Biochemist: Our target is a surface-adhesin protein E-like domain-containing protein from Nitrospiraceae, possibly a single domain of it: MTDRWNYMTRALLITLLMLNSGPAYAEWMSLGSSESGTTVYADPATMRHEGDLVKMLVLFDFKSKQTKADISYLSAQAQMEYDCAEQRYEGHAVLYFSGNMGNGPLLDRSSGKGRWLRISPGSLDHDLWKLACGKK

The starting design is a 74-residue minibinder: QLSLSREEVLELLELEAALAAEDDDDDDDDDDDDDDDDDADGADAILKWPNYFPRRKPSRRTRRRLREYLRARQ

Here is the predicted structure of the unmutated complex.
């Protein structure tokens, strides 16, 4: 009894780990969702510290197609910069993908100087900033 | 048609940002869009950030250099 059940239980756990682990670099951490179904993820393994700035990859996943110009996309990825000395962040580039979770072809890209955005207390923006800056 | 790895996404984003920082032509253009940056600073602004990201476009030269860079990587 115990040997057969332990064997099957270990096999099931290994199978579940393979399904959940995927490639070693696919570690999206969900930060929260809007009521419209937009979910924001971060990948803390991509954090790079440059003085008071921390760069971190952020993924935007949408429940329904978003339209910008003449393209429709279901996800976007951007490297956001968080200012740990002040509670603000910005991004300078974004990639738009046809599928969810950064899947499917890259449809478009946009870049620019960016604009610092102030962080509202208790927001998803604040949670991302705390994650990037190692704050509580 | 291309699927990008996490590392390729990061490389592209860093290249795009660096080229945009060098591209002075984008500072003067296209203030004629009717959408303003009126209140993207509200709570959870990150949720709408990809839709609100600046309407300035990289110059034609910058876009061409990025396309050539991507093609060379194929």
């Amino acid at each position: 009894m115990t040997d057969r059940w332990n064997y099957m239980t270990r096999a099931l756990l290994i199978t579940l780990l393979m399904l959940n682990s995927g490639p070693a670099y696919a570690e999206w951490m969900s930060l929260g969702s809007s009521e419209s179904g937009t979910t924001v993820y971060a990948d803390p393994a991509t954090m790079r510290h440059e003085g008071d700035l921390v760069k971190m990859l952020v993924l935007f996943d949408f429940k329904s197609k978003q339209t910008k110009a003449d393209i429709s996309y279901l996800s976007a990825q951007a490297q956001m910069e968080y200012d740990c000395a002040e509670q603000r962040y910005e991004g300078h580039a974004v990639l738009y993908f046809s599928g969810n979770m950064g899947n499917g072809p890259l449809l478009d890209r946009s870049s620019g100087k960016g604009r610092w955005l102030r962080i509202s207390p208790g927001s998803l923006d604040h949670d991302l900033w705390k994650l990037a800056c190692g704050k509580k | 048609q291309l699927s990008l790895s996490r590392e390729e996404v990061l490389e592209l984003l860093e290249l795009e940002a660096a080229l945009a920082a060098e591209d002075d032509d984008d500072d003067d253009d296209d203030d004629d869009d009717d959408d303003d940056d009126d209140d993207a600073d509200g709570a959870d602004a990150i949720l709408k950030w990809p839709n609100y990201f600046p309407r300035r476009k990289p110059s034609r030269r910058t876009r061409r250099r990025l396309r050539e860079y991507l093609r060379a990587r194929q």

Where does it sit?

Structural biologist: Mostly across the target's strands. The binder's first helix lies along target Ala93, Val94 and Leu95, while its second reaches target Phe60, Tyr89 and a helix bearing Leu124 and Asp125. All the structures are computed, and each effect on binding comes from a calculation on the interface, with nothing measured.

Biochemist: What happens with L2F/L47I/F53Y in the binder?

Structural biologist: Predicted binding is reduced, and the pose shifts. Binder Phe53 lies against target residues 91–94 and 110–112, whereas tyrosine rests on target Lys113. Isoleucine at 47 trades target Ser34, Thr38, Val40 and Leu124 for Phe60, and position 2 stays peripheral. The added hydroxyl or altered branching may fit poorly, but the mutations can't be separated.

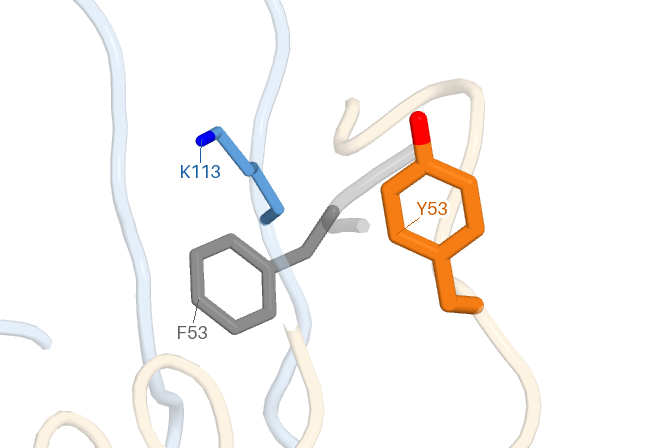
F53Y near target Lys113, with the old binder overlaid on the new pose, the old side chain gray, the new one orange and target residues blue. Here and below, any dashes link polar atoms that lie close in one sampled model; a bond that most other predictions lack is treated as absent in the text.

Biochemist: And D25A/D37E/L66I?

Structural biologist: This improves predicted binding and becomes the working design. Binder Ile66 settles against target Arg109, which leucine only grazed. Binder Glu37 newly brushes target Arg115 and Trp116, while position 25 makes no lasting contact either way. Closer packing may help, though no mutation can take individual credit.

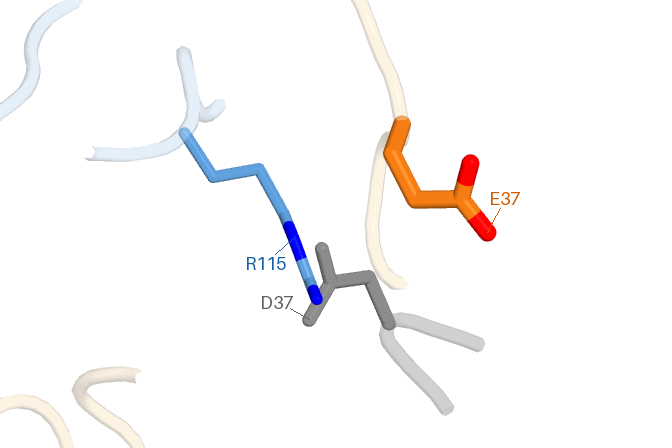
D37E beside target Arg115, with the old binder overlaid on the new pose.

Biochemist: How does L13A/D44N fare?

Structural biologist: Predicted binding is greatly reduced. Binder Leu13 spans target Ala78, Gln79, Ala93, Val94 and Leu95; alanine just reaches Gln79 and Ala93. Binder Asn44 keeps the hydrogen bond to target Leu124's backbone but loses the packing there. I suspect the vacated hydrophobic space, although both mutations could contribute.

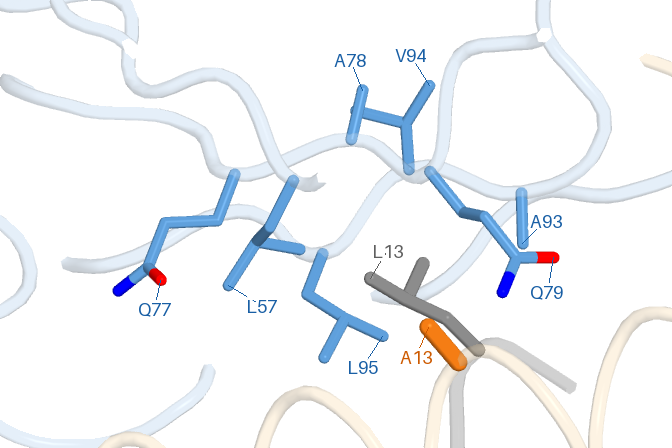
L13A among target Ala78, Gln79, Ala93, Val94 and Leu95.

Biochemist: What does D36W do?

Structural biologist: It leaves predicted binding essentially unchanged. The aspartate skims target Trp116, and the tryptophan lies against target Arg115, while binder Val9 loses target Phe97. A large ring in this loop seems to bring no net benefit.

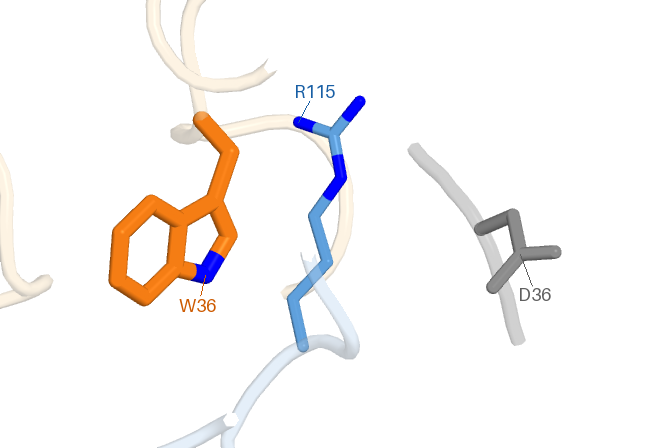
D36W beside target Arg115, with the old binder overlaid on the new pose.

Biochemist: And its neighbor, E37P?

Structural biologist: Predicted binding is about the same. Proline gives up glutamate's light touch on target Arg115 and Trp116 and meets Leu117. The negative charge here therefore looks dispensable. We keep Glu37.

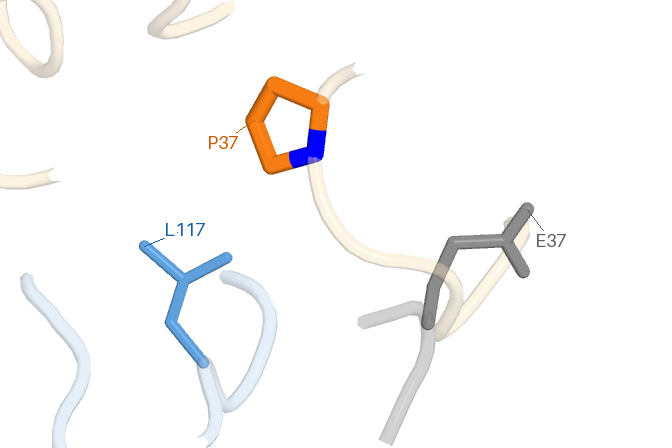
E37P beside target Leu117, with the old binder overlaid on the new pose.

Biochemist: What about S3V?

Structural biologist: Predicted binding is improved, so valine joins the working design. Serine grazes target Gly104; valine also brushes Pro105, and binder Gln1 now rests against that proline. A nonpolar side chain may help seat the binder's N-terminus. Still, binder Arg6 and Leu13 lose some packing, so the contacts explain the gain only partly.

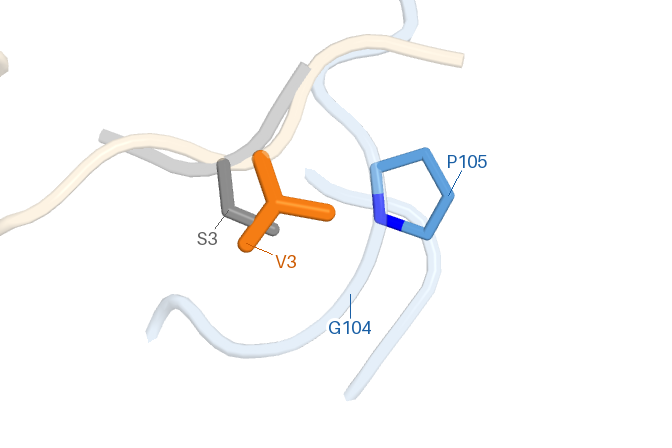
S3V next to target Gly104 and Pro105.

Biochemist: How does E16L compare?

Structural biologist: Predicted binding is effectively unchanged. Binder Glu16 makes a salt bridge with target Arg109 and a hydrogen bond with Ser111. Leucine gives those up and nestles against target Ala93 and Arg109. Hydrophobic packing plausibly compensates for the lost polar bonds. Glutamate stays in the working design.

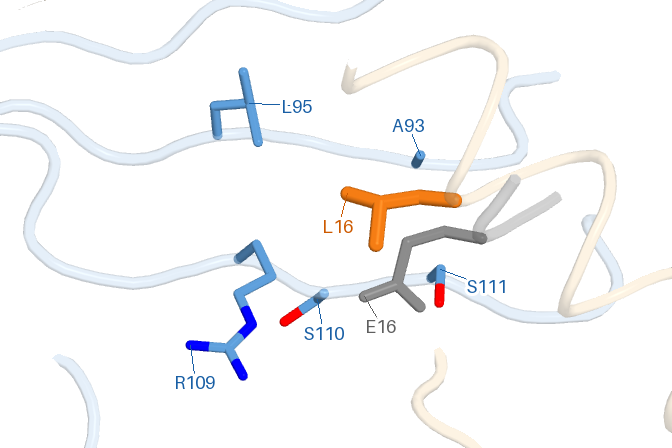
E16L with target Ala93, Leu95, Arg109, Ser110 and Ser111.

Biochemist: And D44N by itself?

Structural biologist: That reduces predicted binding. Binder Asp44 hydrogen-bonds to target Leu124's backbone, despite sitting near the like charge of target Asp125. Asparagine removes that repulsion, yet the pose shifts and it holds no stable contact. Binder Ala45 also loses its backbone hydrogen bond to target Asp125. Aspartate may help position this segment, although asparagine did keep the Leu124 bond when paired with L13A.

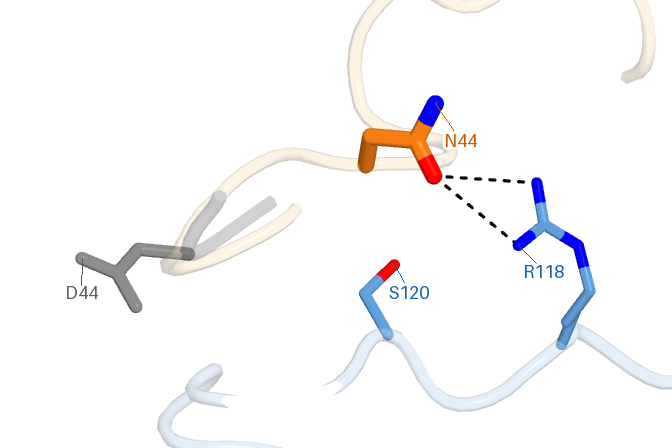
D44N with target Arg118 and Ser120, the old binder overlaid on the new pose.

Biochemist: What comes of P58L/Y69F?

Structural biologist: Predicted binding is reduced. Neither original residue has a lasting target contact; binder Leu58 just reaches target Ser111, and binder Phe69 remains out of contact. Some packing even appears elsewhere, so the contacts don't explain this. Losing proline's rigidity or tyrosine's hydroxyl might affect the binder's own shape.

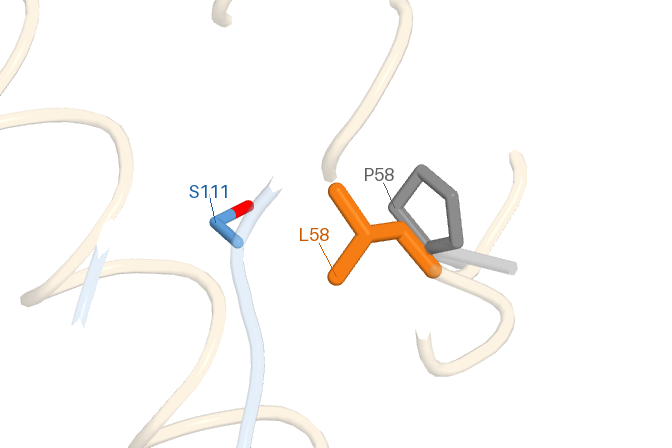
P58L near target Ser111.

Biochemist: Next, V9A/D39G/I46P?

Structural biologist: Predicted binding is sharply reduced, with a shifted pose. Binder Ile46 sits among target Val40, Phe60, Tyr89, Leu124, Asp125 and Leu128, with backbone hydrogen bonds to Tyr89 and Asp125. Proline, which has no backbone NH to donate, keeps none of this. Alanine at 9 loosens contact with target Gln77, Leu95 and Phe97, and glycine at 39 drops a faint touch on target Leu117 and Arg118. Position 46 is my main suspect, but it isn't isolated.

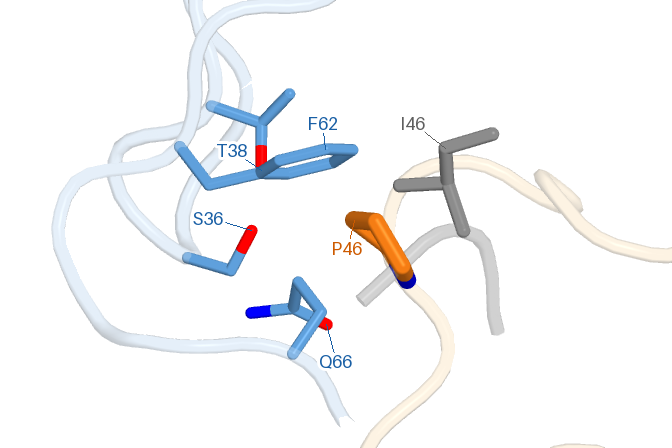
I46P with target Ser36, Thr38, Phe62 and Gln66, the old binder overlaid on the new pose.

Biochemist: What about A20L/A45P/L47M?

Structural biologist: Together they reduce predicted binding. Proline at 45 loses the backbone hydrogen bond to target Asp125. Methionine at 47 keeps target Leu124 but exchanges Ser34 and Thr38 for Val40 and Phe60, while leucine at 20 moves from target Ser111 to His92 and Gly112. The missing hydrogen bond is a plausible cost, though either larger side chain could also matter.

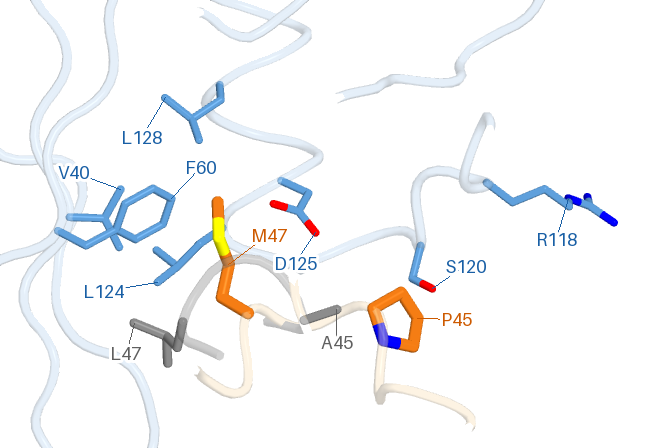
L47M and A45P with target Val40, Phe60, Leu124, Asp125 and Leu128.

Biochemist: And Q1K/L12V?

Structural biologist: Predicted binding is reduced by a wide margin. Position 1 still meets target Pro105, and position 12 still meets target Leu95, so the local contacts don't account for it. Farther away, binder Phe53 loses a backbone hydrogen bond to target Lys68, and binder Arg55 its salt bridge with target Asp108. Valine is shorter and less comfortable in a helix than leucine, which might contribute.

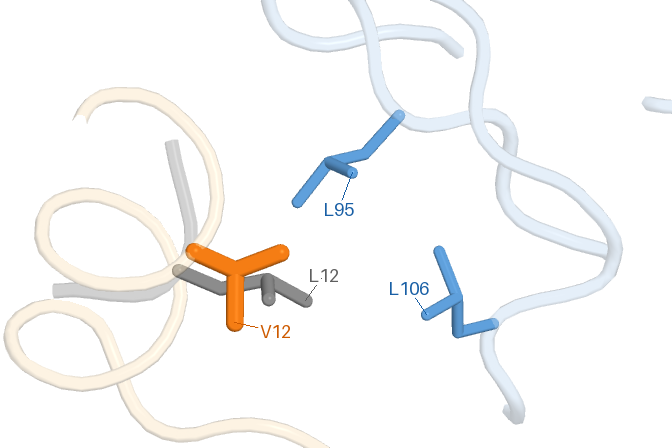
L12V near target Leu95 and Leu106.

Biochemist: How does V9T/N51I turn out?

Structural biologist: Predicted binding is greatly reduced, and the binder repositions. Threonine puts a hydroxyl where binder Val9 had a methyl, and only skims target Gln77, Leu95 and Phe97. Binder Asn51 hydrogen-bonds to target Tyr73; isoleucine instead lies against target Phe60, Met80 and Tyr89. It may draw the second helix out of place, although the weaker packing at 9 could also be responsible.

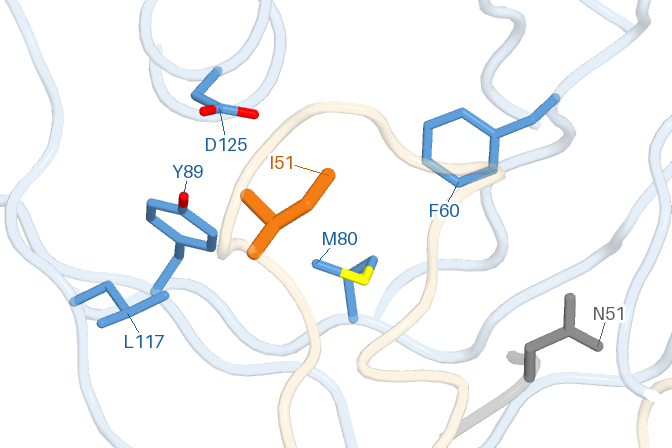
N51I with target Phe60, Met80 and Tyr89, the old binder overlaid on the new pose.

Biochemist: And E16L/N51Q?

Structural biologist: Predicted binding is improved, and both enter the working design. Binder Leu16 again swaps polar bonds for packing against target Ala93 and Arg109. Binder Gln51 hydrogen-bonds to target Thr67's backbone in place of asparagine's bond to Tyr73, perhaps thanks to its longer reach. Since E16L alone made no clear difference, the gain probably comes from glutamine or from the combination.

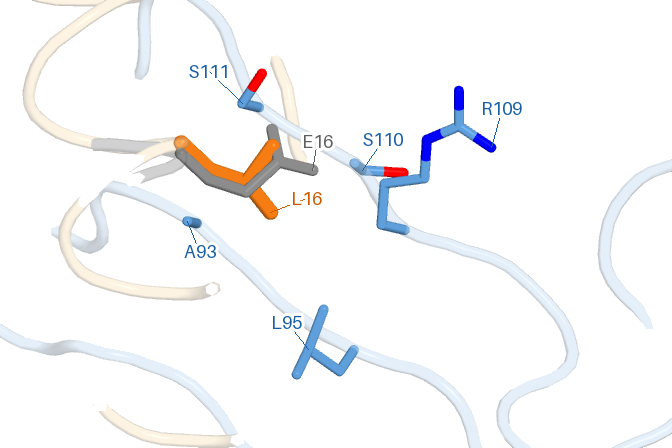
E16L with target Ala93, Leu95, Arg109, Ser110 and Ser111.

Biochemist: What does D44N do in this background?

Structural biologist: Predicted binding is roughly unchanged. The pose shifts again, asparagine lets go of target Leu124, and binder Ala45 and Ile46 lose backbone hydrogen bonds to target Asp125 and Tyr89, respectively. New contacts may compensate, including a salt bridge from binder Asp24 to target Lys113. The mutation's cost seems to depend on context. We retain aspartate.

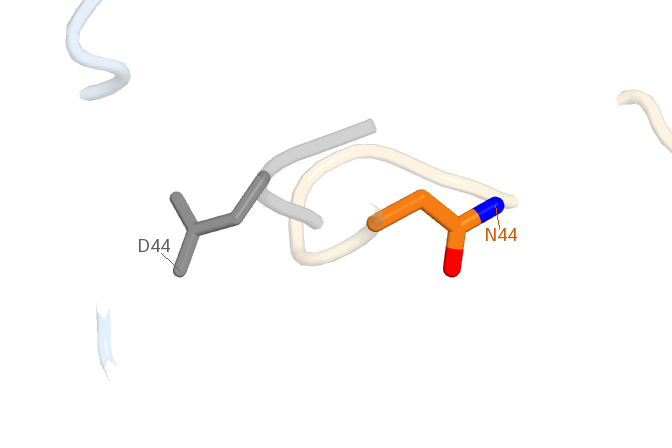
D44N with the old binder overlaid on the new pose and no target residue close enough to be drawn.

Biochemist: And D41E/I46E?

Structural biologist: This round reduces predicted binding and shifts the pose. Glutamate at 41 loses aspartate's salt bridge with target Arg115. Binder Glu46 makes backbone hydrogen bonds with target Leu124 and Asp125, but leaves isoleucine's hydrophobic patch for target Ser34, near the like charge of target Glu35. That patch probably suits a carboxylate poorly, though both mutations may cost something.

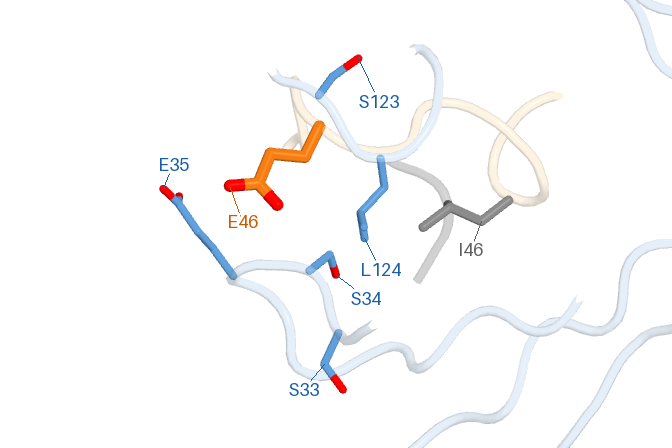
I46E with target Ser34, Glu35 and Leu124, the old binder overlaid on the new pose.

Biochemist: Which design is best overall?

Structural biologist: The one carrying S3V/E16L/D25A/D37E/N51Q/L66I. Its predicted binding is greatly improved over the start, and its interface is modelled with confidence: QLVLSREEVLELLELLAALAAEDDADDDDDDDDDDDEDDADGADAILKWPQYFPRRKPSRRTRRRIREYLRARQ

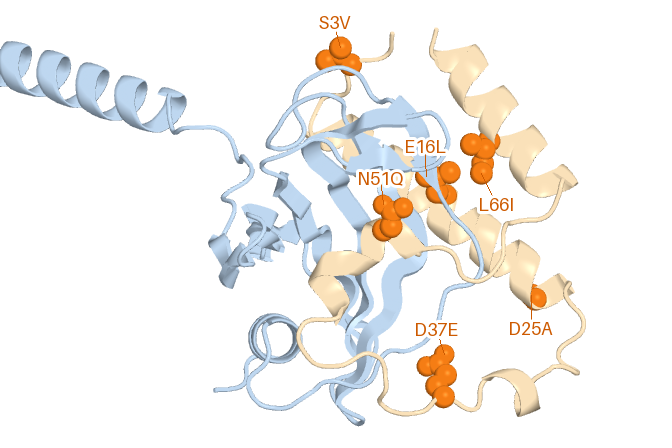
The whole final complex, with the target pale blue, the binder pale orange and side chains that differ from the start as orange spheres.

Biochemist: So what does this target want from a binder?

Structural biologist: The predictions favor hydrophobic side chains along its strands: binder Val9, Leu12 and Leu13 around target Leu95, binder Ile46 against target Phe60, Tyr89 and Leu128, and binder Leu47 by target Leu124. Binder Trp49, never varied, and Phe53 lay aromatic rings over target Gly91 and Val94.

Around that core, they favor valine at binder position 3, a polar amide at 51, preferably glutamine alongside Leu16, and backbone at 45 and 46 free to hydrogen-bond. Aspartate is the safer choice at 44, while 36 and 37 tolerated the changes tried.

Avoid shrinking the first helix's hydrophobic residues, making 9 polar, putting proline at 45 or 46, charging 46, or making 51 hydrophobic. Those warnings come from combined mutations, so they describe what the predicted designs disfavor without fixing the blame on any single residue.